Target, the POTRA domain of the outer membrane transporter CdiB from Dickeya dadantii: FTLREIRFNHSTLLGQRDQTALTAGYLNRCNNLEQINQLMHDVSNWYIQRGYITSRAFLSEQDLSGGVLQLEILEG

Starting binder, a nanobody (VHH): QVQLVESGGGLVQAGGSLRLSCAASESTSSIKAMGWFRQAPGPEREFVATIFLSSGRTYYRNSVKGRFTISRDNAKNTVYLQMNNMKPEDTAVYYCAATKTFLIATDELYDYWGQGTQVTVSS

The predicted pose of the binder on its target:
Amino acid sequence: FTLREIRFNHSTLLGQRDQTALTAGYLNRCNNLEQINQLMHDVSNWYIQRGYITSRAFLSEQDLSGGVLQLEILEG
Amino acid sequence: QVQLVESGGGLVQAGGSLRLSCAASESTSSIKAMGWFRQAPGPEREFVATIFLSSGRTYYRNSVKGRFTISRDNAKNTVYLQMNNMKPEDTAVYYCAATKTFLIATDELYDYWGQGTQVTVSS
Repeated sequence: FTLREIRFNHSTLLGQRDQTALTAGYLNRCNNLEQINQLMHDVSNWYIQRGYITSRAFLSEQDLSGGVLQLEILEG
Repeated sequence: QVQLVESGGGLVQAGGSLRLSCAASESTSSIKAMGWFRQAPGPEREFVATIFLSSGRTYYRNSVKGRFTISRDNAKNTVYLQMNNMKPEDTAVYYCAATKTFLIATDELYDYWGQGTQVTVSS
């Protein structure tokens, strides 16, 4: 499946530049569930590397038919 | 391993109704959502409807909204598709499917599939 947009919900620390860098490898490409799990890992690592060791990214119930993936962010 | 068994398919006149059932053979504790896809003669299966088992939230293909209703029983091992005001374009093999993820509507996201049941709508 193809993602045309990835949204970061409840993130105040990721600027547009950082969001673009984290998502560029996943947008407008064929993805599977393993690649989505890798994206979630990459986002969590972004926070950990900056000292936000209690922050998490996770998935909510959502319909992917529109090509938009919503990531839920819990910032520590 | 979860096995899905569909029933309730058949022939119906345009404007009529059918109810499909999908029973899971085992516990659905790892299953997040169950739903229906359909395939007419042609290359692709299309999404019809999904229900999330914990929340009860439902999602539908636009062309079936208001005509089809997905539901589940209290046992959480069976889902139903009530198909009302049926049209010839609803003619297809209907597949029950289940996913272990919170992401739905794309067939690649579903882990378990039934064998399919034929639904035919005559004009």

The site centred on a target loop running from Leu59 to Ser65, with Phe1, helical Leu33 and strand residue Leu69 nearby. The binder's CDR3 lay along this loop, hydrogen bonding backbone to backbone with Gln62 and Leu64, while its CDR2 met Glu61 and Asp63. Residues are numbered sequentially along each chain, not by an antibody scheme. All structures and outcomes here were computed, and none was measured. Each round made replacements in the template, meaning the best design up to that point.

In round one, Phe102Val likely favored complex formation, according to the model. The binder's Phe102, in CDR3, had rested against target Ser60 and Glu61 and shared a backbone hydrogen bond with Gln62. Valine preserved all of this and also reached Leu59. A compact, beta-branched side chain suits an extended backbone and may have fitted closer to the target loop than the ring did. Val102 entered the template.

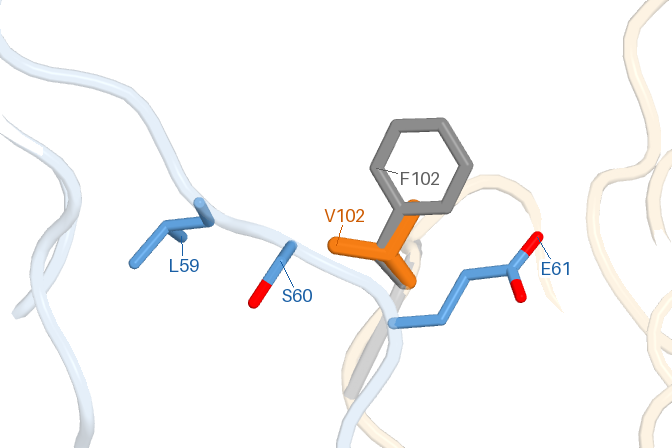
Phe102Val beside target Leu59, Ser60 and Glu61, with the old side chain gray, the new one orange and target residues blue, as in all the close-ups. Dashes in these pictures mark polar contacts in a single prediction; the text counts only contacts that most of the models share.

In round two, Phe52Asp in the binder was predicted to weaken binding greatly. The CDR2 phenylalanine had lain against target Glu61, and with aspartate the model could not place the binder reliably. Losing the ring and setting one carboxylate beside another could both have contributed. The template kept Phe52.

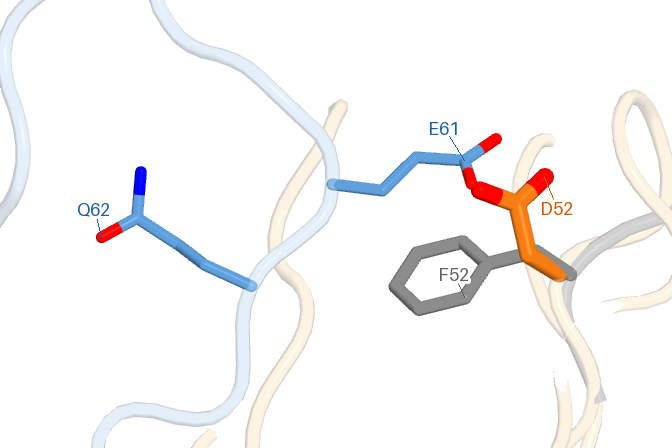
Phe52Asp near target Glu61 and Gln62, with the variant laid onto the template's pose.

The status of Ala33Gly + Arg57Gly, in round three, was improved predicted affinity over the template. The binder's position 33, in CDR1, had no steady target contact before or after. Arg57, in CDR2, had formed a salt bridge with target Glu61 in the starting design but only grazed it by this stage, and glycine made no lasting contact. The contacts did not explain the gain, and neither replacement was tested alone. Both were carried forward.

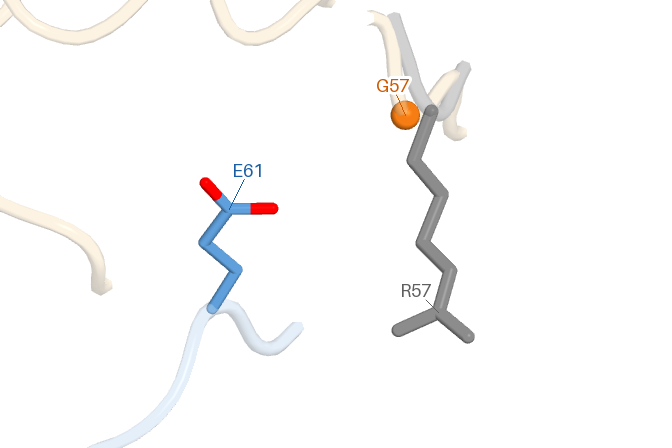
Arg57Gly in the binder, shown with target Glu61.

Round four made the replacement Phe52His, and the modelled outcome was a steep decline in binding. The phenyl ring's contact with target Glu61 gave way to an uncertain docking position. Histidine is also flat and aromatic, but smaller and more polar, so aromaticity alone appeared insufficient here. The template was unchanged.

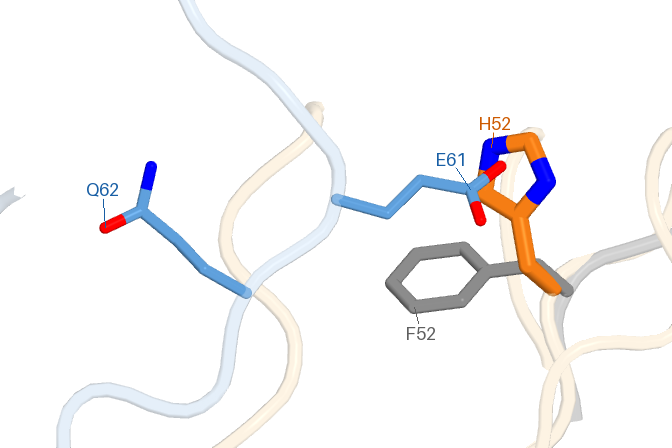
Phe52His, overlaid on the template's pose, next to target Glu61 and Gln62.

In round five, Glu108Met + Leu109Val probably impaired binding, by a large predicted margin. In CDR3, Glu108 had hydrogen bonded to the backbone of target Phe1, whereas methionine merely leaned against that residue. Val109 still met Phe1, as leucine had, and added target Leu33, but the binder's Leu103 lost touch with target Leu69. The missing hydrogen bond or the shifted packing could have been responsible, and the pair was dropped.

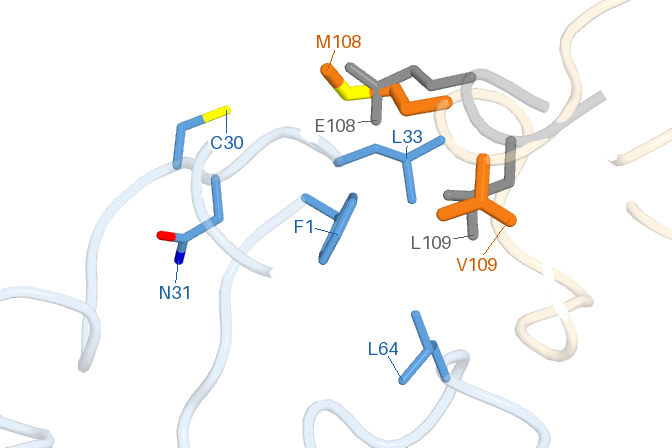
Glu108Met + Leu109Val among target Phe1, Cys30, Asn31, Leu33 and Leu64.

In round six, Ser55Gly was computed to disfavor complex formation strongly. The CDR2 serine had hydrogen bonded to target Glu61, and the glycine variant had no dependable bound arrangement. Glycine removes the hydroxyl and loosens the backbone, either of which might have unsettled this edge of the interface. Ser55 stayed.

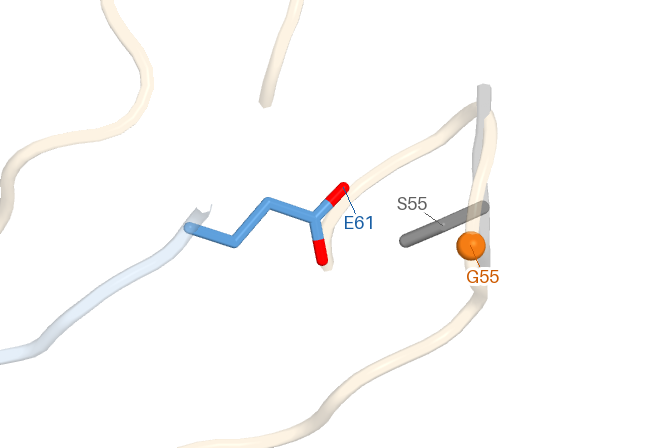
Ser55Gly in the binder, beside target Glu61.

In round seven, Phe52Tyr + Glu108Tyr in the binder sharply weakened predicted binding. The template had Phe52 against target Glu61 and Glu108 bonded to the backbone of target Phe1; the variant could not be docked with confidence. One replacement added a hydroxyl to a contacting ring and the other exchanged a carboxylate for a bulky aromatic. Their effects could not be separated, and neither was kept.

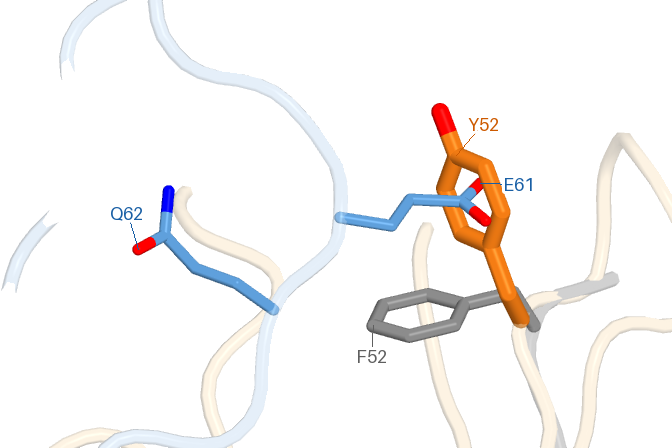
Phe52Tyr near target Glu61 and Gln62, with the variant superposed on the template's pose.

For Ile104Leu, in round eight, predicted affinity fell far below the template's. The binder's Ile104 had made backbone hydrogen bonds with target Gln62 and Leu64 and touched Asp63. With leucine, the model settled on no convincing complex. The two side chains are isomers, which pointed to shape: isoleucine's beta branch may have helped hold CDR3 extended for backbone pairing. Ile104 was retained.

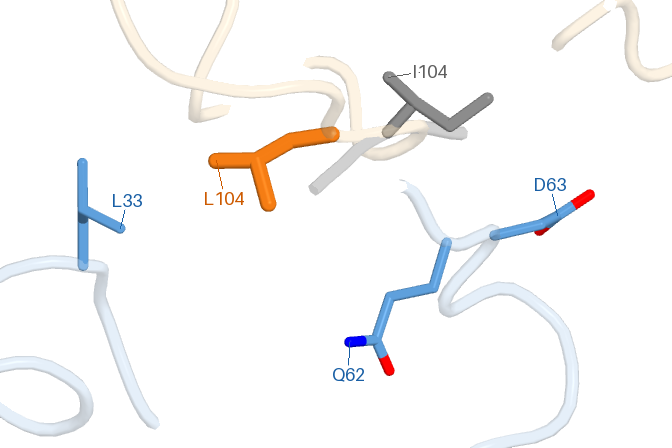
Ile104Leu, placed on the template's pose, with target Leu33, Gln62 and Asp63.

Round nine introduced Leu103Tyr, and the expected result was a severe loss of binding. This CDR3 leucine had nestled among target Leu59, Gln62, Leu64 and Leu69, a largely hydrophobic pocket. The tyrosine variant's position on the target was unresolved. A longer, rigid ring with a polar tip was plausibly a poor match for that space, and the template kept its leucine.

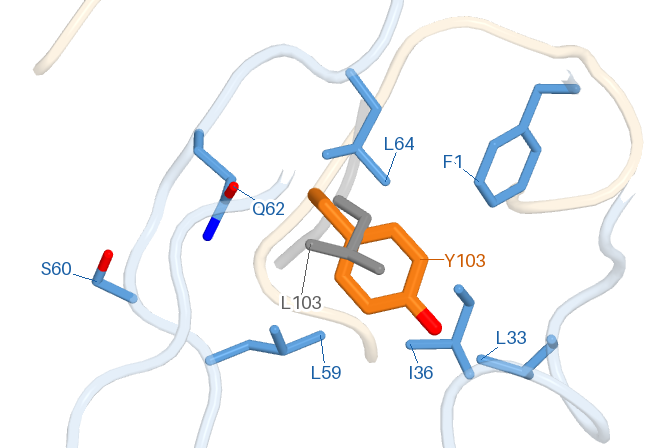
Leu103Tyr surrounded by target Phe1, Leu33, Ile36, Leu59, Ser60, Gln62 and Leu64.

In round ten, Ser55Tyr probably impaired binding, and heavily so in the prediction. The serine's hydrogen bond to target Glu61 was again exchanged for an ill-defined complex. Tyrosine has a hydroxyl but carries it much farther from the backbone. Together with the glycine result, this suggested that the position needed a donor at short reach. The replacement was discarded.

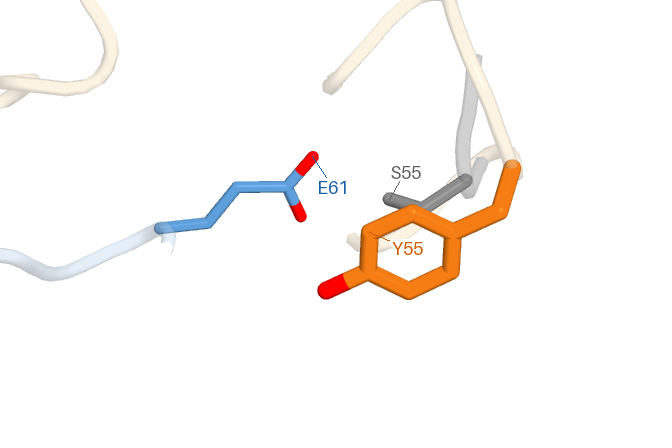
Ser55Tyr beside target Glu61, with the variant laid onto the template's pose.

In round eleven, Phe52Ile likely disfavored complex formation, with a large computed penalty. Where the binder's phenylalanine had covered target Glu61, isoleucine yielded no trustworthy placement. Hydrophobicity alone therefore seemed insufficient, perhaps because a branched chain could not supply the ring's broad face. Phe52 remained.

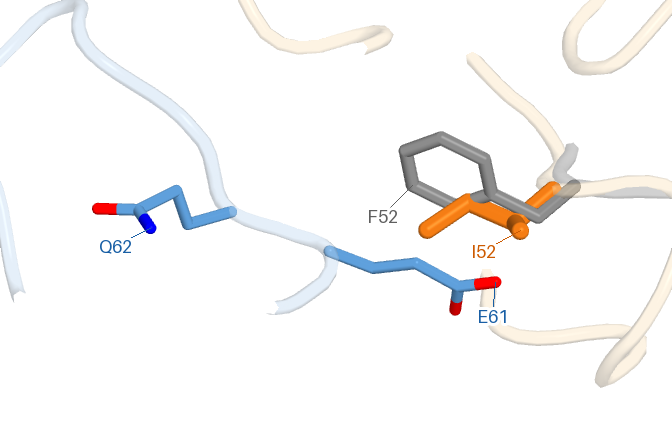
Phe52Ile, superposed on the template's pose, near target Glu61 and Gln62.

In round twelve, Thr106Leu in the binder strengthened modelled binding to the target. The CDR3 threonine had touched only target Phe1, while leucine reached Phe1, Leu64 and Ser65. The binder's Ala105 also gained contact with target Asp63, and its Leu109 with target Leu64. The longer nonpolar side chain apparently bridged the exposed hydrophobic surface of Phe1 and Leu64, letting its neighbours settle closer. Leu106 joined the template.

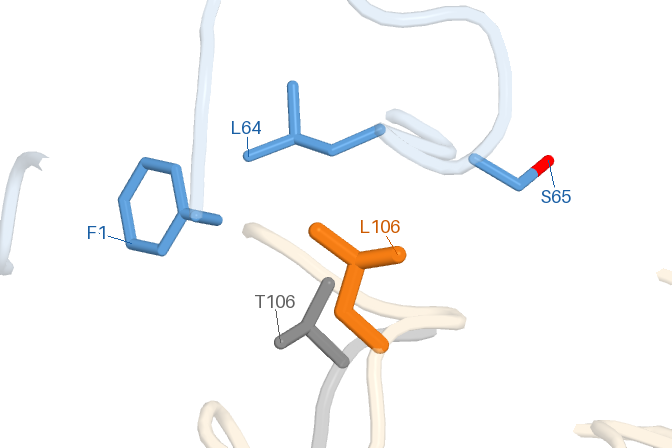
Thr106Leu against target Phe1, Leu64 and Ser65.

With Leu106Ile, in round thirteen, predicted affinity stayed about level with the template's. Isoleucine held on to target Phe1 and Leu64 but not Ser65. The binder's Glu108 also stopped packing against Phe1, and its Leu109 against Leu64. Those contacts seemed to matter less than having an aliphatic group that spanned the two hydrophobic residues. With no clear gain, Leu106 was kept.

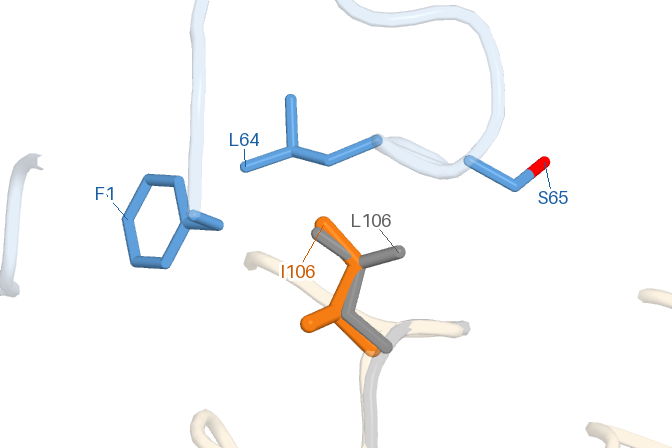
Leu106Ile against target Phe1, Leu64 and Ser65.

Round fourteen made the replacements Val102Thr + Leu106Thr, and predicted binding declined steeply. Thr102 kept the contacts with target Ser60 and Glu61 and the backbone bond with Gln62, but traded packing against Leu59 for hydrogen bonds to the backbone of Leu59 and Ser60. Thr106 fell back to target Phe1 alone, and the binder's Ala105 lost target Asp63. Undoing round twelve probably explained part of the loss. Thr102 was not tested alone, but its new bonds did not rescue the pair, which was set aside.

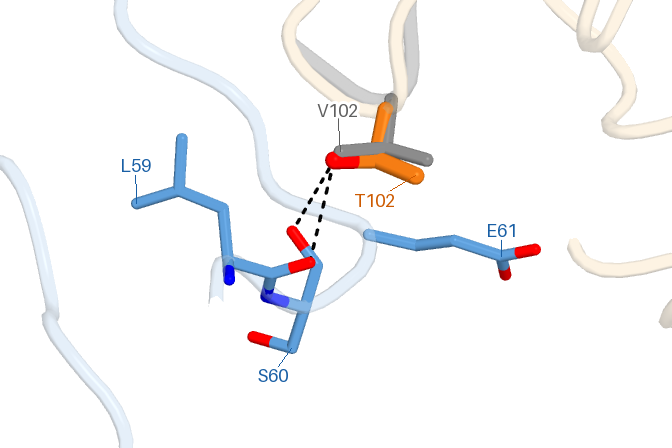
Val102Thr beside target Leu59, Ser60 and Glu61.

In round fifteen, Thr101Ile probably impaired binding, the model indicated. Both side chains at this CDR3 position touched target Leu33, so isoleucine found no new partner, even though a helical leucine might seem to invite it. Meanwhile the binder's Glu108 lost its hydrogen bond to the backbone of target Phe1. The extra bulk or the missing hydroxyl may have shifted CDR3. Thr101 stayed in the template.

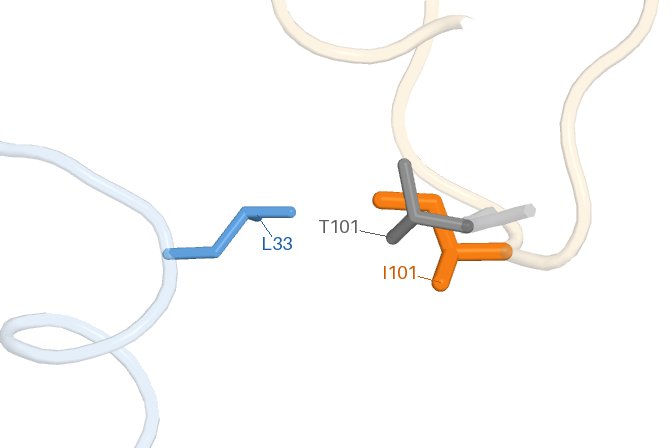
Thr101Ile in the binder, next to target Leu33.

In round sixteen, Phe52Leu was predicted to disfavor complex formation greatly. Leucine still lay against target Glu61, and the binder's Tyr59 gained a hydrogen bond to that residue, so the contacts did not account for the loss. Given the other replacements at this position, the phenyl ring's size and shape may have supported the binder's own loops as well as meeting the target. Phe52 was retained.

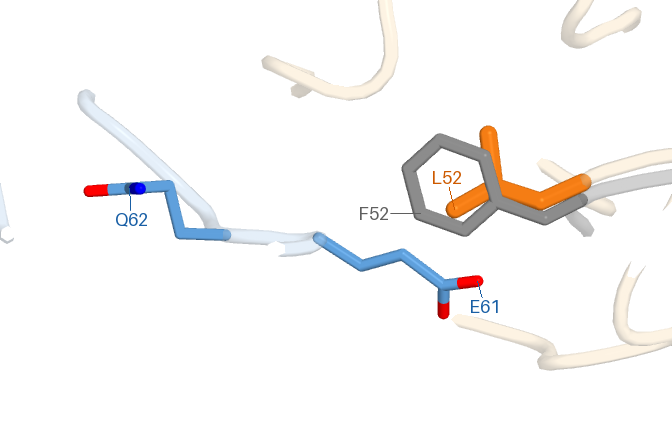
Phe52Leu near target Glu61 and Gln62.

In round seventeen, Ala105Leu in the binder greatly weakened computed binding. The CDR3 alanine had sat against target Asp63, and the leucine variant found no well-supported place on the target. Next to the paired backbones and a charged side chain, there may have been little room or reward for a large hydrophobic group. The template kept Ala105.

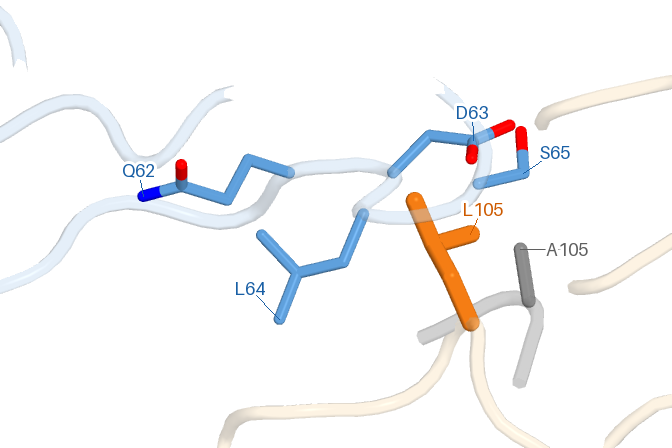
Ala105Leu, laid onto the template's pose, along target Gln62, Asp63, Leu64 and Ser65.

For Leu106Phe + Leu109Tyr, in round eighteen, predicted affinity was much diminished versus the template. Phe106 met target Phe1, Leu64 and Ser65, as leucine had. Tyr109 kept target Phe1, Leu33 and Leu64, added Ile36 and hydrogen bonded to the backbone of Asn31. Elsewhere, the binder's Leu103 exchanged target Leu69 for Ile36, its Ala105 moved from Asp63 to Ser65, and its Thr101 lost Leu33. The rings seemed to win contacts by displacing the rest of CDR3, though neither could be blamed individually. The pair was not adopted.

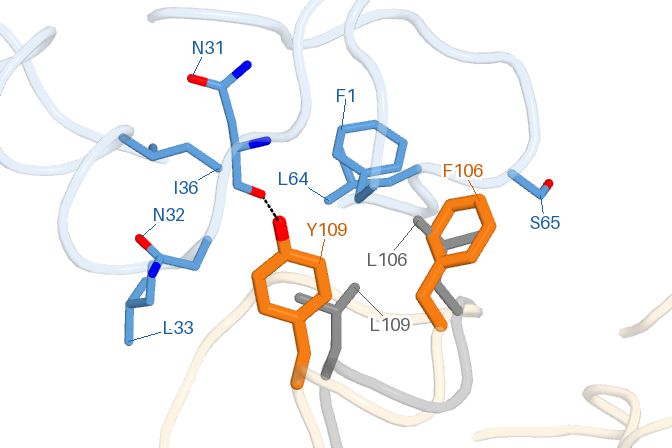
Leu106Phe + Leu109Tyr among target Phe1, Asn31, Asn32, Leu33, Ile36, Leu64 and Ser65.

The best design overall was the template from round twelve, carrying Ala33Gly + Arg57Gly + Phe102Val + Thr106Leu. Its predicted binding was far better than the starting design's, and its interface was modelled with moderate confidence.

Final binder: QVQLVESGGGLVQAGGSLRLSCAASESTSSIKGMGWFRQAPGPEREFVATIFLSSGGTYYRNSVKGRFTISRDNAKNTVYLQMNNMKPEDTAVYYCAATKTVLIALDELYDYWGQGTQVTVSS

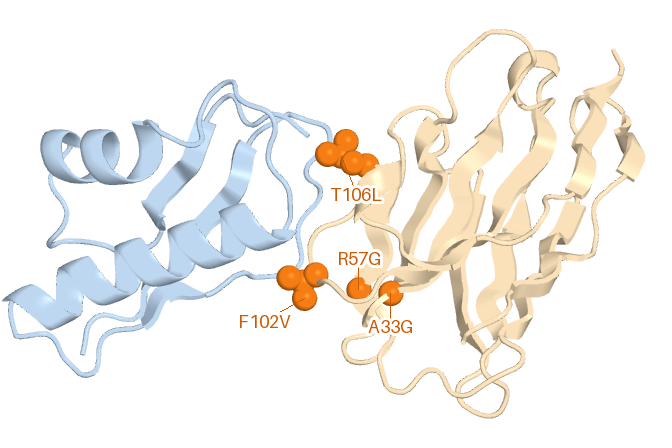
The whole final complex, with the target pale blue, the binder pale orange and the side chains that differ from the start as orange spheres.

For this target, the predictions favored a CDR3 paired backbone to backbone with Gln62 and Leu64 and lined with closely fitting, mostly aliphatic side chains. On the binder, that meant a compact valine at 102, leucine at 103 in the pocket of target Leu59, Leu64 and Leu69, beta-branched isoleucine at 104 and a small alanine at 105. Leucine or isoleucine at 106 spanned target Phe1 and Leu64, and threonine was preferred to isoleucine at 101. Glu108, bonded to the backbone of target Phe1, and Leu109 beside it were best left in place, although they were only replaced in pairs. In CDR2, the predictions favored Phe52 and the short hydroxyl of Ser55 against target Glu61, while the binder's Arg57 was dispensable, at least alongside Ala33Gly.

The predictions argued against replacing the binder's Phe52, enlarging positions 103 or 105, removing or lengthening the donor at 55, and placing aromatics at both 106 and 109. Extra contacts were a poor guide when they came with the loss of existing ones, particularly the reach of the binder's Leu103 to target Leu69 and the hydrogen bond from its Glu108 to target Phe1.